# Editing a minibinder against a DUF1643 protein

The starting design was a 65-residue minibinder that laid a strand and a helix against its target, a DUF1643 domain-containing protein from the Bacillus cereus group.

Target sequence: MKNSIINSEAKYSEDEERRYSLIRVWNEKKPKAVAILFNPAIATHIKFDKSTFLCMNKAIDNKCGSIEIVNLFSKRSPRKKKLPKKYRVFEQENFDIIKEAVESASFVIVGWGKGGEAMTEQSCFKDLLTEHEKKLYYFGLYEEDNIPKHPSRGFGEKSKLYNYEISK

Starting binder sequence: QELKVLEVILWSKLGIDDDGNEVEIPFEDVKYPDGSNRTTITMAVPEDEDDDDAIKKAARVALSL

Backbone model:
């Protein structure tokens, strides 16, 4: 018998209203993956949910040993509720964490869904994503607007990933 | 076939009660200065299990909890 070990750590604001990252590590000798989603849910704190489970499976398939979940918006919201507009704001600390995560990653999944373009079209995000375009992947796309679908939108373990191309 | 042993290890922090005794603070109640929280999930698997398959199985079990 041998042990399979998954270590998880989340970084929250002091008031716990915001989550800046969730990291899961199962092999420190392998490269790091990142997933960029919309915003965190309150109820899923340290628990596995389907979206992060699917992203982790894809990281494993792509020879990664860890995954960091970051979000365009750090404010946690109740499950299945729209994030209120007042929380859809740029935060320098959140961006700095996203930037560092993407720079250290060999493999990045994007899946922020509709509404995320309000943030990703800002110059700092656009520059970051453009610089790292070749390592960006998605499960599915709203083709008309080039918006990567959230992993919760009907995907499973057998779903394929595709390289995300920024519109020009 | 041997039964697989599943063990979920949650990180906890030792606190001090009003009488000065050490008490275990459940993971969900622990607050780190930087807002970090931690867990460890450990699953015992056969020695010949493929490492990637074992991690996927551990993650799937954790999803069901």
């Amino acid at each position: 018998m041998k042990n399979s070990i998954i270590n998880s750590e989340a970084k929250y604001s002091e008031d716990e209203e915001r989550r800046y990252s969730l990291i899961r590590v199962w092999n420190e000798k392998k490269p790091k993956a990142v997933a960029i989603l919309f915003n965190p849910a309150i109820a899923t704190h340290i628990k596995f949910d389907k979206s992060t489970f699917l992203c982790m499976n894809k990281a494993i398939d792509n020879k990664c040993g860890s995954i960091e979940i970051v979000n365009l918006f750090s404010k946690r919201s109740p499950r299945k509720k729209k994030l209120p507009k007042k929380y859809r704001v740029f935060e320098q600390e959140n961006f700095d964490i996203i930037k560092e995560a993407v720079e250290s990653a060999s493999f990045v999944i994007v899946g922020w869904g509709k509404g995320g373009e309000a943030m990703t079209e800002q110059s700092c995000f656009k520059d970051l994503l453009t610089e790292h375009e070749k390592k960006l992947y998605y499960f599915g796309l709203y083709e008309e607007d080039n918006i990567p679908k959230h992993p919760s939108r009907g995907f499973g373990e057998k779903s394929k990933l595709y390289n995300y191309e920024i519109s020009k | 076939q041997e039964l697989k042993v599943l063990e979920v290890i949650l990180w906890s922090k030792l606190g001090i009660d009003d009488d000065g005794n050490e008490v275990e603070i459940p993971f969900e109640d622990v607050k780190y200065p930087d807002g970090s929280n931690r867990t460890t999930i450990t699953m015992a698997v056969p020695e010949d299990e493929d490492d990637d398959d074992a991690i996927k199985k551990a993650a799937r079990v954790a999803l069901s909890l």

The binder's third strand paired with the target's N-terminal strand, with binder N37, T39, I41, M43 and V45 making backbone hydrogen bonds to target A10, S8, I6, S4 and K2, respectively. Alongside it, I55, A59, A62 and L63 of the binder's helix covered a hydrophobic patch that included target W26, F48, F53, M56 and I60. Salt bridges flanked these contacts.

All structures and outcomes here are computed predictions rather than laboratory measurements. Each round changed the best design so far, the incumbent, and was judged against it.

## Round 1: E28Y and M43Q

With E28Y and M43Q, the binder was predicted to bind far more weakly. E28, on its second strand, had no consistent contact, while M43 paired with the backbone of target S4. The variant could not be placed reliably. Glutamine can make the same backbone bonds, so losing methionine's hydrophobic side chain may have mattered, but either change could be responsible.

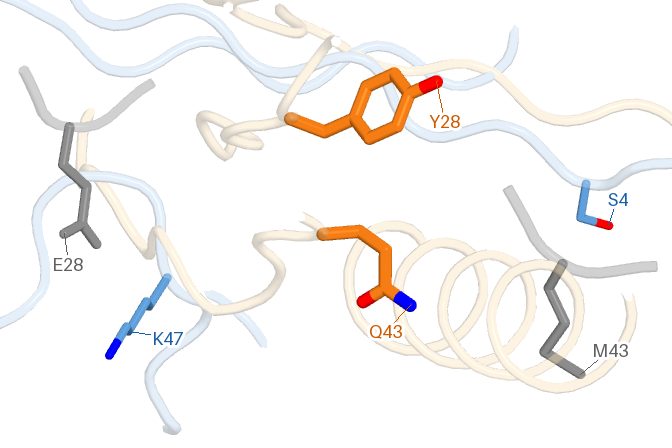
E28Y and M43Q overlaid on the earlier pose near target S4 and K47, with old side chains gray, new ones orange and target residues blue. The close-ups each come from a single predicted structure, whose polar contacts are dashed; a bond that most other predictions lack is treated as absent in the text.

## Round 2: E47W

E47W also came out far behind in the prediction. In a binder loop, E47 had rested against target M1 and made a backbone hydrogen bond to target K2. Tryptophan left the binding mode uncertain, suggesting that this loop accommodates a flexible, charged residue better than a bulky ring.

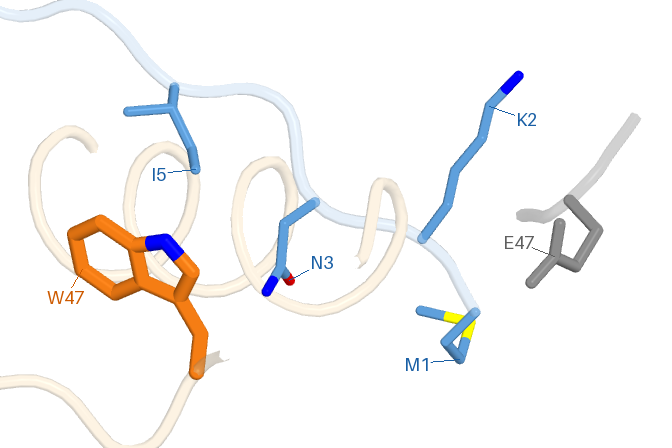
E47W overlaid on the earlier pose, with target M1, K2, N3 and I5.

## Round 3: N37Y

The N37Y variant was predicted to bind more tightly and became the incumbent. Like asparagine, tyrosine at this third-strand position paired with target A10 and touched Y12. It also reached target H45 and E16, hydrogen bonding to the latter. A longer side chain with a polar tip probably suits this site.

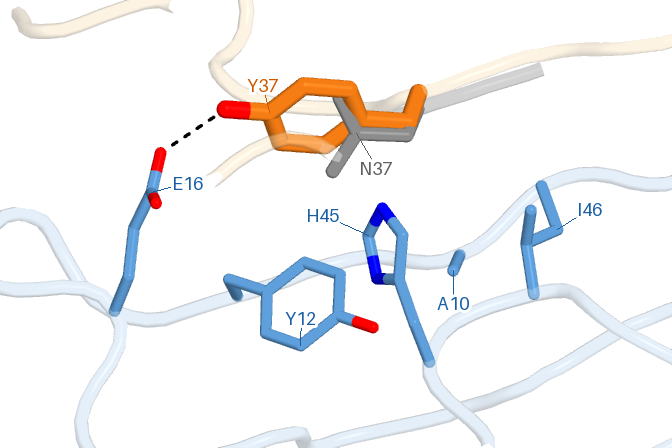
N37Y among target A10, Y12, E16, H45 and I46.

## Round 4: D52Y

D52Y was expected to hurt binding badly. From the binder's helix, D52 had formed salt bridges with target K30 and K63 and leaned on I60. No dependable arrangement emerged with tyrosine, plausibly because a large neutral ring cannot replace a negative charge beside those lysines.

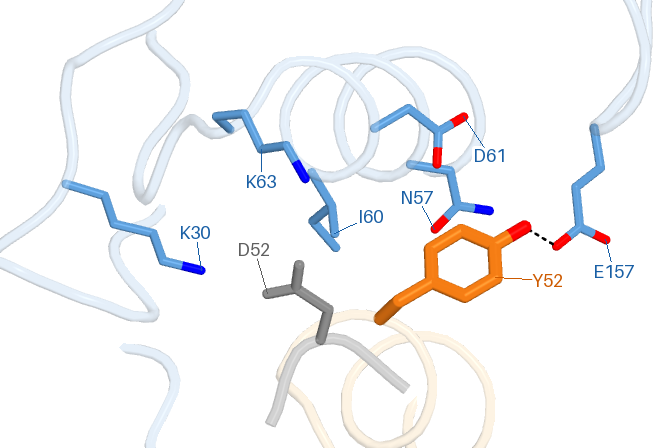
D52Y with target K30, I60, D61 and K63.

## Round 5: A58L and R60K

Together, A58L and R60K came out ahead in the prediction, and both helix changes were kept. A58 had only grazed target I6, whereas leucine lay against S4, I5 and I6. Binder K60 preserved arginine's contact with target F53 and its salt bridge to E157.

Better filling of the space beside the target strand is a plausible explanation. However, neither change was tested alone, and other contacts shifted too, with binder D29 now reaching target H45 and I46.

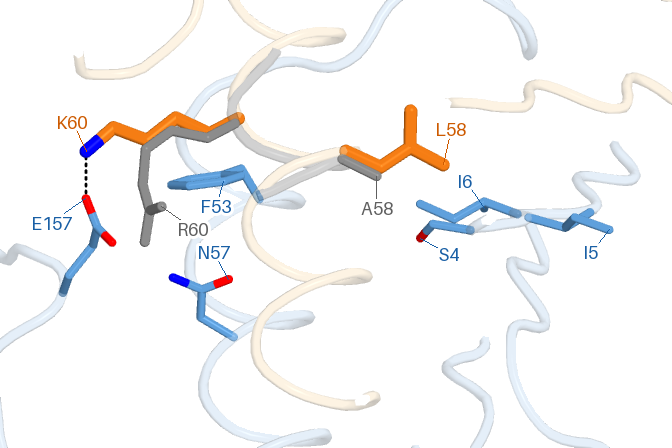
A58L and R60K with target S4, I5, I6, F53 and E157.

## Round 6: D34G

The D34G variant was expected to be a weaker binder and was set aside. Loop residue D34 had no lasting target contact. Glycine brushed target Y12, S13 and E14, and binder G35 gained a backbone hydrogen bond with Y12. Meanwhile, binder D29 lost its bond to target H45, and binder T42 lost contact with target N3. This mixed exchange does not clearly explain the result.

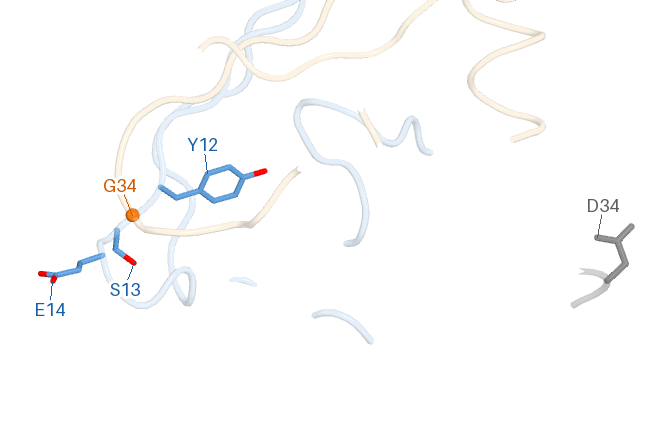
D34G near target Y12, S13 and E14, with the old binder overlaid on the new pose.

## Round 7: P26K

P26K was expected to help, and it joined the incumbent. Neither residue at this second-strand position held a contact with the target. Elsewhere, binder D29 lost its bond to target H45, and binder I41 its packing against target I6, so the contacts do not explain the gain. Proline often fits strands poorly, and replacing it may have benefited the binder's own fold.

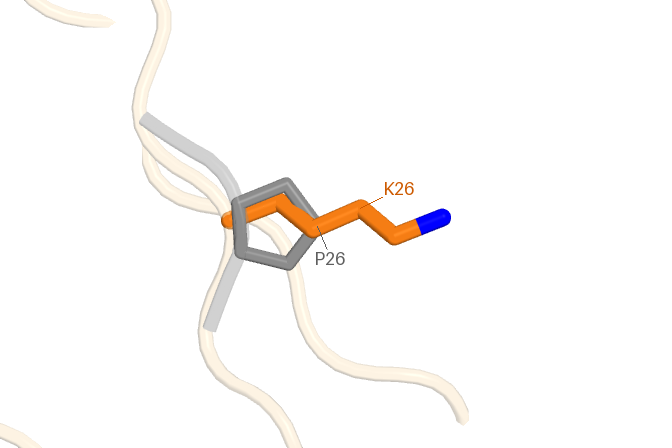
P26K, with no target residue near enough to be drawn.

## Round 8: E49M

E49M left predicted binding about the same, so E49 stayed. Both residues made a backbone hydrogen bond from this binder loop to target K2. That bond does not require a particular side chain, which may be why the charge was dispensable.

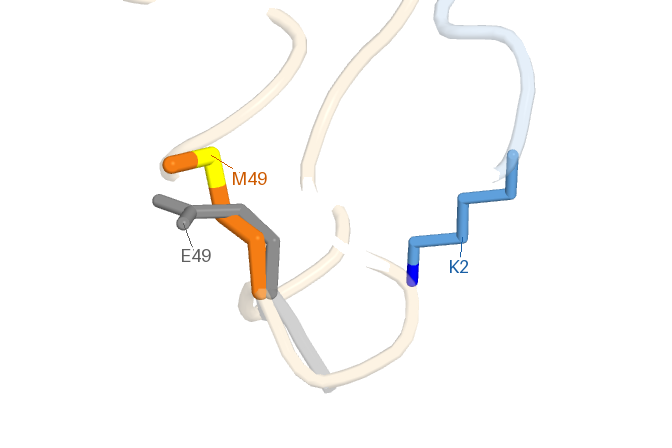
E49M beside target K2.

## Round 9: E49P

With E49P, the design was predicted to bind more weakly. The backbone bonds to target K2 disappeared at both binder positions 49 and 47, although new polar contacts formed with target H45 and E16 elsewhere. Unlike glutamate or methionine, proline lacks a backbone NH and restricts the chain's shape, which probably disrupted the loop's hold.

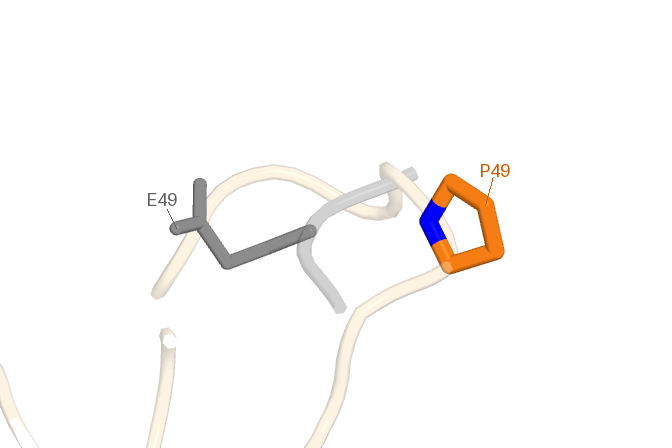
E49P, with the old binder overlaid on the new pose and no target residue close enough to show.

## Round 10: Y37Q

Y37Q came out roughly level in the prediction, and tyrosine was retained. Glutamine kept the strand pairing with target A10, the contacts with Y12 and H45 and the hydrogen bond to E16, while adding a bond to H45. Taken with round 3, this suggests that reach and a polar tip matter more here than an aromatic ring.

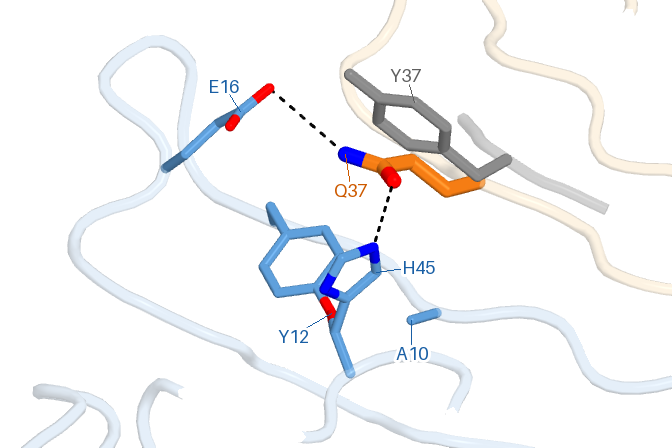
Y37Q with target A10, Y12, E16 and H45.

## Round 11: I41R and I55D

The combination of I41R and I55D was expected to hurt. On the binder strand, arginine kept isoleucine's contacts with target I6 and F48 and added hydrogen bonds to S8 and the I46 backbone, but brought positive charge near target R24. On the helix, I55 had nestled against target I6, W26 and I60, while aspartate kept only W26 and bonded to S4.

Charge repulsion and lost hydrophobic packing could each have contributed, as could binder Y37 losing its contacts with target Y12 and E16.

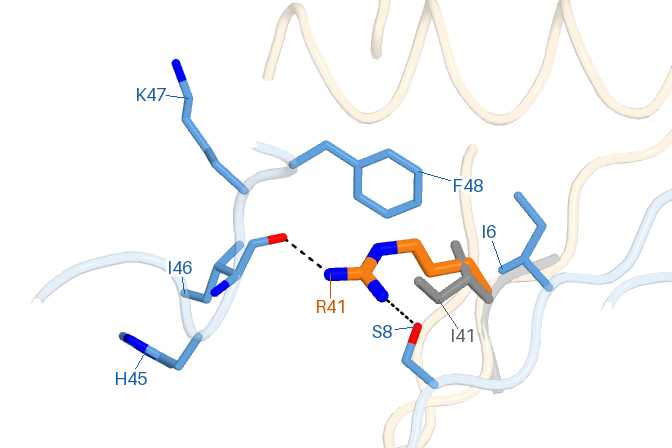
I41R among target I6, S8, I46 and F48.

## Round 12: T40D and I41T

T40D with I41T fell far behind in the prediction. On the pairing strand, T40 had hydrogen bonded to target N7, and I41 had paired with target I6 and touched F48. The variant had no trustworthy placement. Threonine may be too small and polar for position 41, though the new charge at 40 could also be responsible.

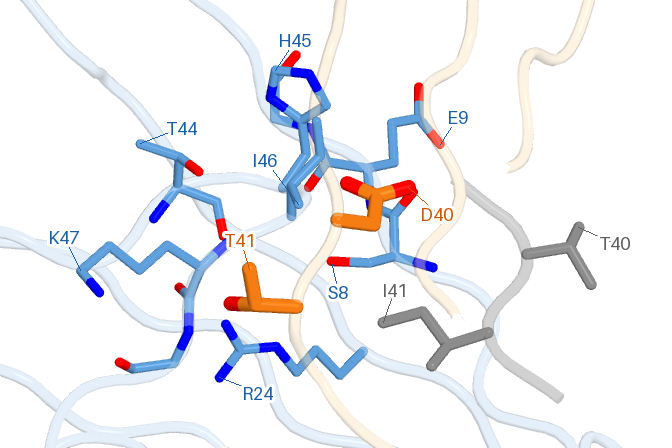
T40D and I41T overlaid on the earlier pose, near target S8, E9, R24, I46 and F48.

## Round 13: D34G

Made on the current incumbent, D34G was predicted to tighten binding and was adopted. Where aspartate had no regular partner, glycine made a backbone hydrogen bond to target K11, and binder G35 again paired with target Y12. Glycine's flexibility may have let the loop extend the strand pairing.

The Y12 bond had also appeared in round 6, so it cannot explain the reversal alone. This time no contacts were lost, and the only sequence difference was P26K. A change's value can depend on the rest of the binder.

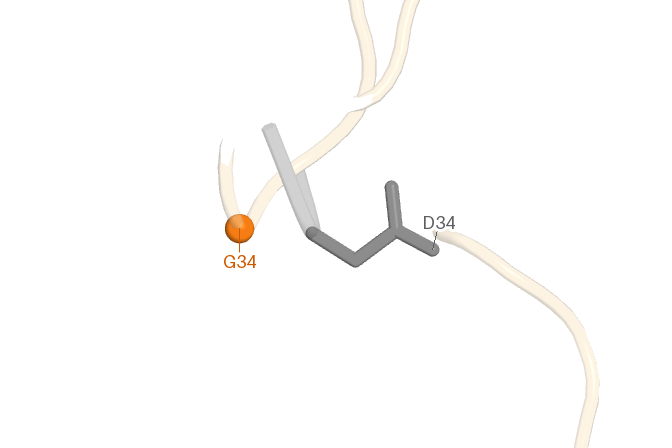
D34G, with no target residue within drawing range.

## Round 14: W11F and S36I

The design carrying W11F and S36I was expected to be a stronger binder and took over as incumbent. On the first strand, F11 touched target I46 as tryptophan had. On the third, S36 had scarcely reached target A10 and K11, whereas isoleucine settled against E9 and K11. Binder T39 lost its packing against target H45 and I46.

Isoleucine favors strands and can cover the hydrocarbon stems of charged residues. That may have helped, but the credit cannot be divided between the changes.

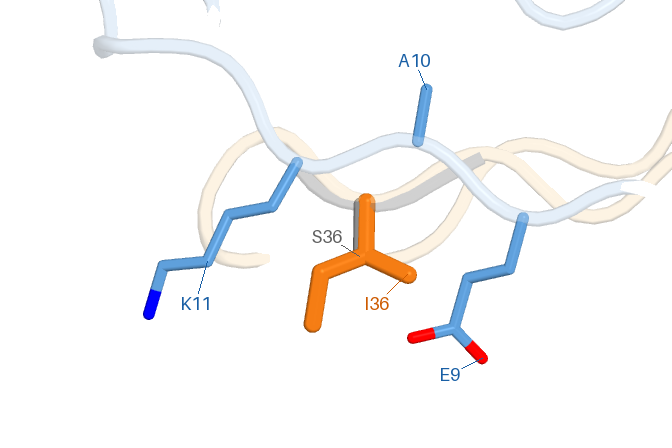
S36I beside target E9, A10 and K11.

## Round 15: K56Q

K56Q made little difference to predicted binding and was not kept. This helix lysine had touched target N57 and I60 and formed a salt bridge with D61. Glutamine kept the I60 contact and hydrogen bonded to N57, perhaps compensating for the lost bridge.

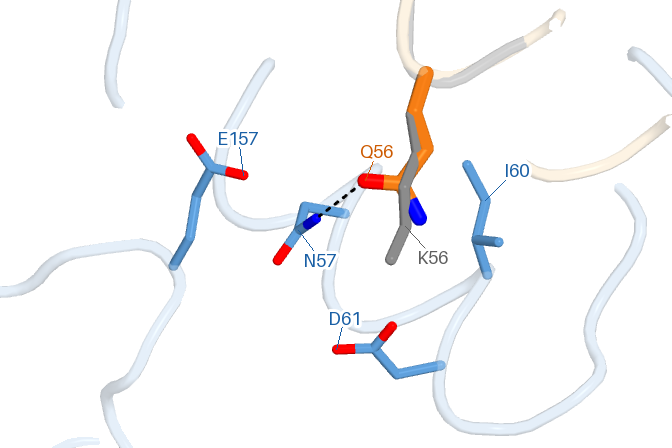
K56Q with target N57, I60, D61 and E157.

## Round 16: G34N

The G34N variant was predicted to bind about as tightly as the incumbent, so glycine remained. By now binder G34 only skimmed target K11 and Y12, while asparagine made a backbone bond to K11. Both residues are uncharged and comfortable in turns, which may explain their similar showing in this loop.

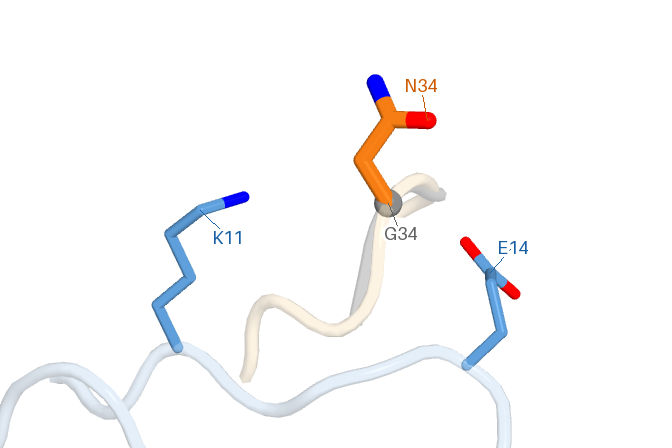
G34N near target K11 and E14.

## Round 17: I41Y

I41Y was expected neither to help nor to hurt appreciably, and the incumbent stood. Tyrosine preserved the strand pairing with target I6 and the contact with F48. It added packing against target I6 and I46 and hydrogen bonds to the backbones of H45 and I46. The site apparently had room for a ring, but extra contacts brought no clear gain.

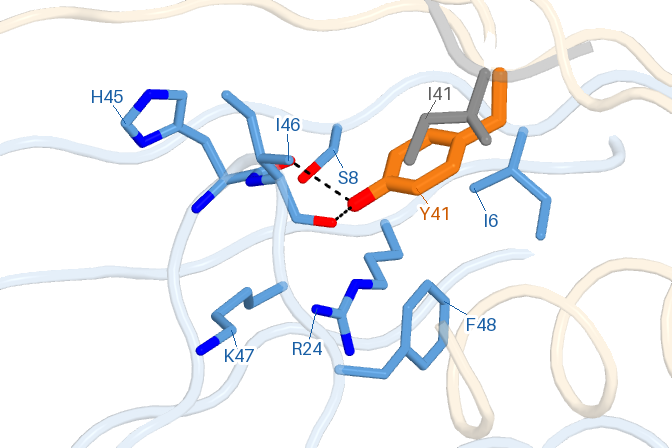
I41Y among target I6, H45, I46 and F48.

## The resulting design

The best design was the one from round 14, carrying W11F, P26K, D34G, S36I, N37Y, A58L and R60K. It was predicted to bind far more tightly than the start, with a confidently modelled interface.

Final binder sequence: QELKVLEVILFSKLGIDDDGNEVEIKFEDVKYPGGIYRTTITMAVPEDEDDDDAIKKLAKVALSL

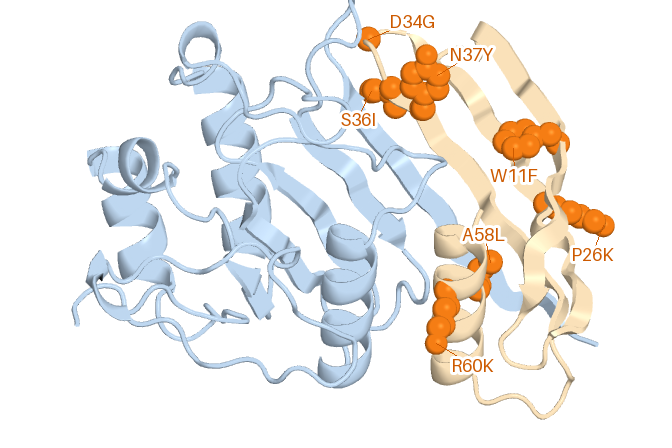
The whole final complex, with the target pale blue, the binder pale orange and side chains that differ from the start as orange spheres.

## What this target wants from a binder

The predictions favored a binder strand paired along target K2 to A10, extended to Y12 by binder G35. On that strand, position 37 suited a long side chain with a polar tip, tyrosine or glutamine, and position 41 suited isoleucine or tyrosine against target F48. Isoleucine at 36 was favored together with phenylalanine at 11. Lysine was preferred to proline at 26, and with it in place, glycine or asparagine suited position 34.

On the helix, the favored design presented hydrophobic I55, L58, A59, A62 and L63 to the target surface around I6, W26, F48 and F53. It also kept an acidic residue at 52 facing target K30 and a basic one at 60 facing target E157. The charges at binder 49 and 56 appeared optional.

The predictions argued against proline at binder 49 and bulky aromatics at 47 or 52. With less certainty, because the changes came in pairs, they also disfavored replacing the hydrophobic residues at 41, 43 and 55 with charged or nonaromatic polar ones.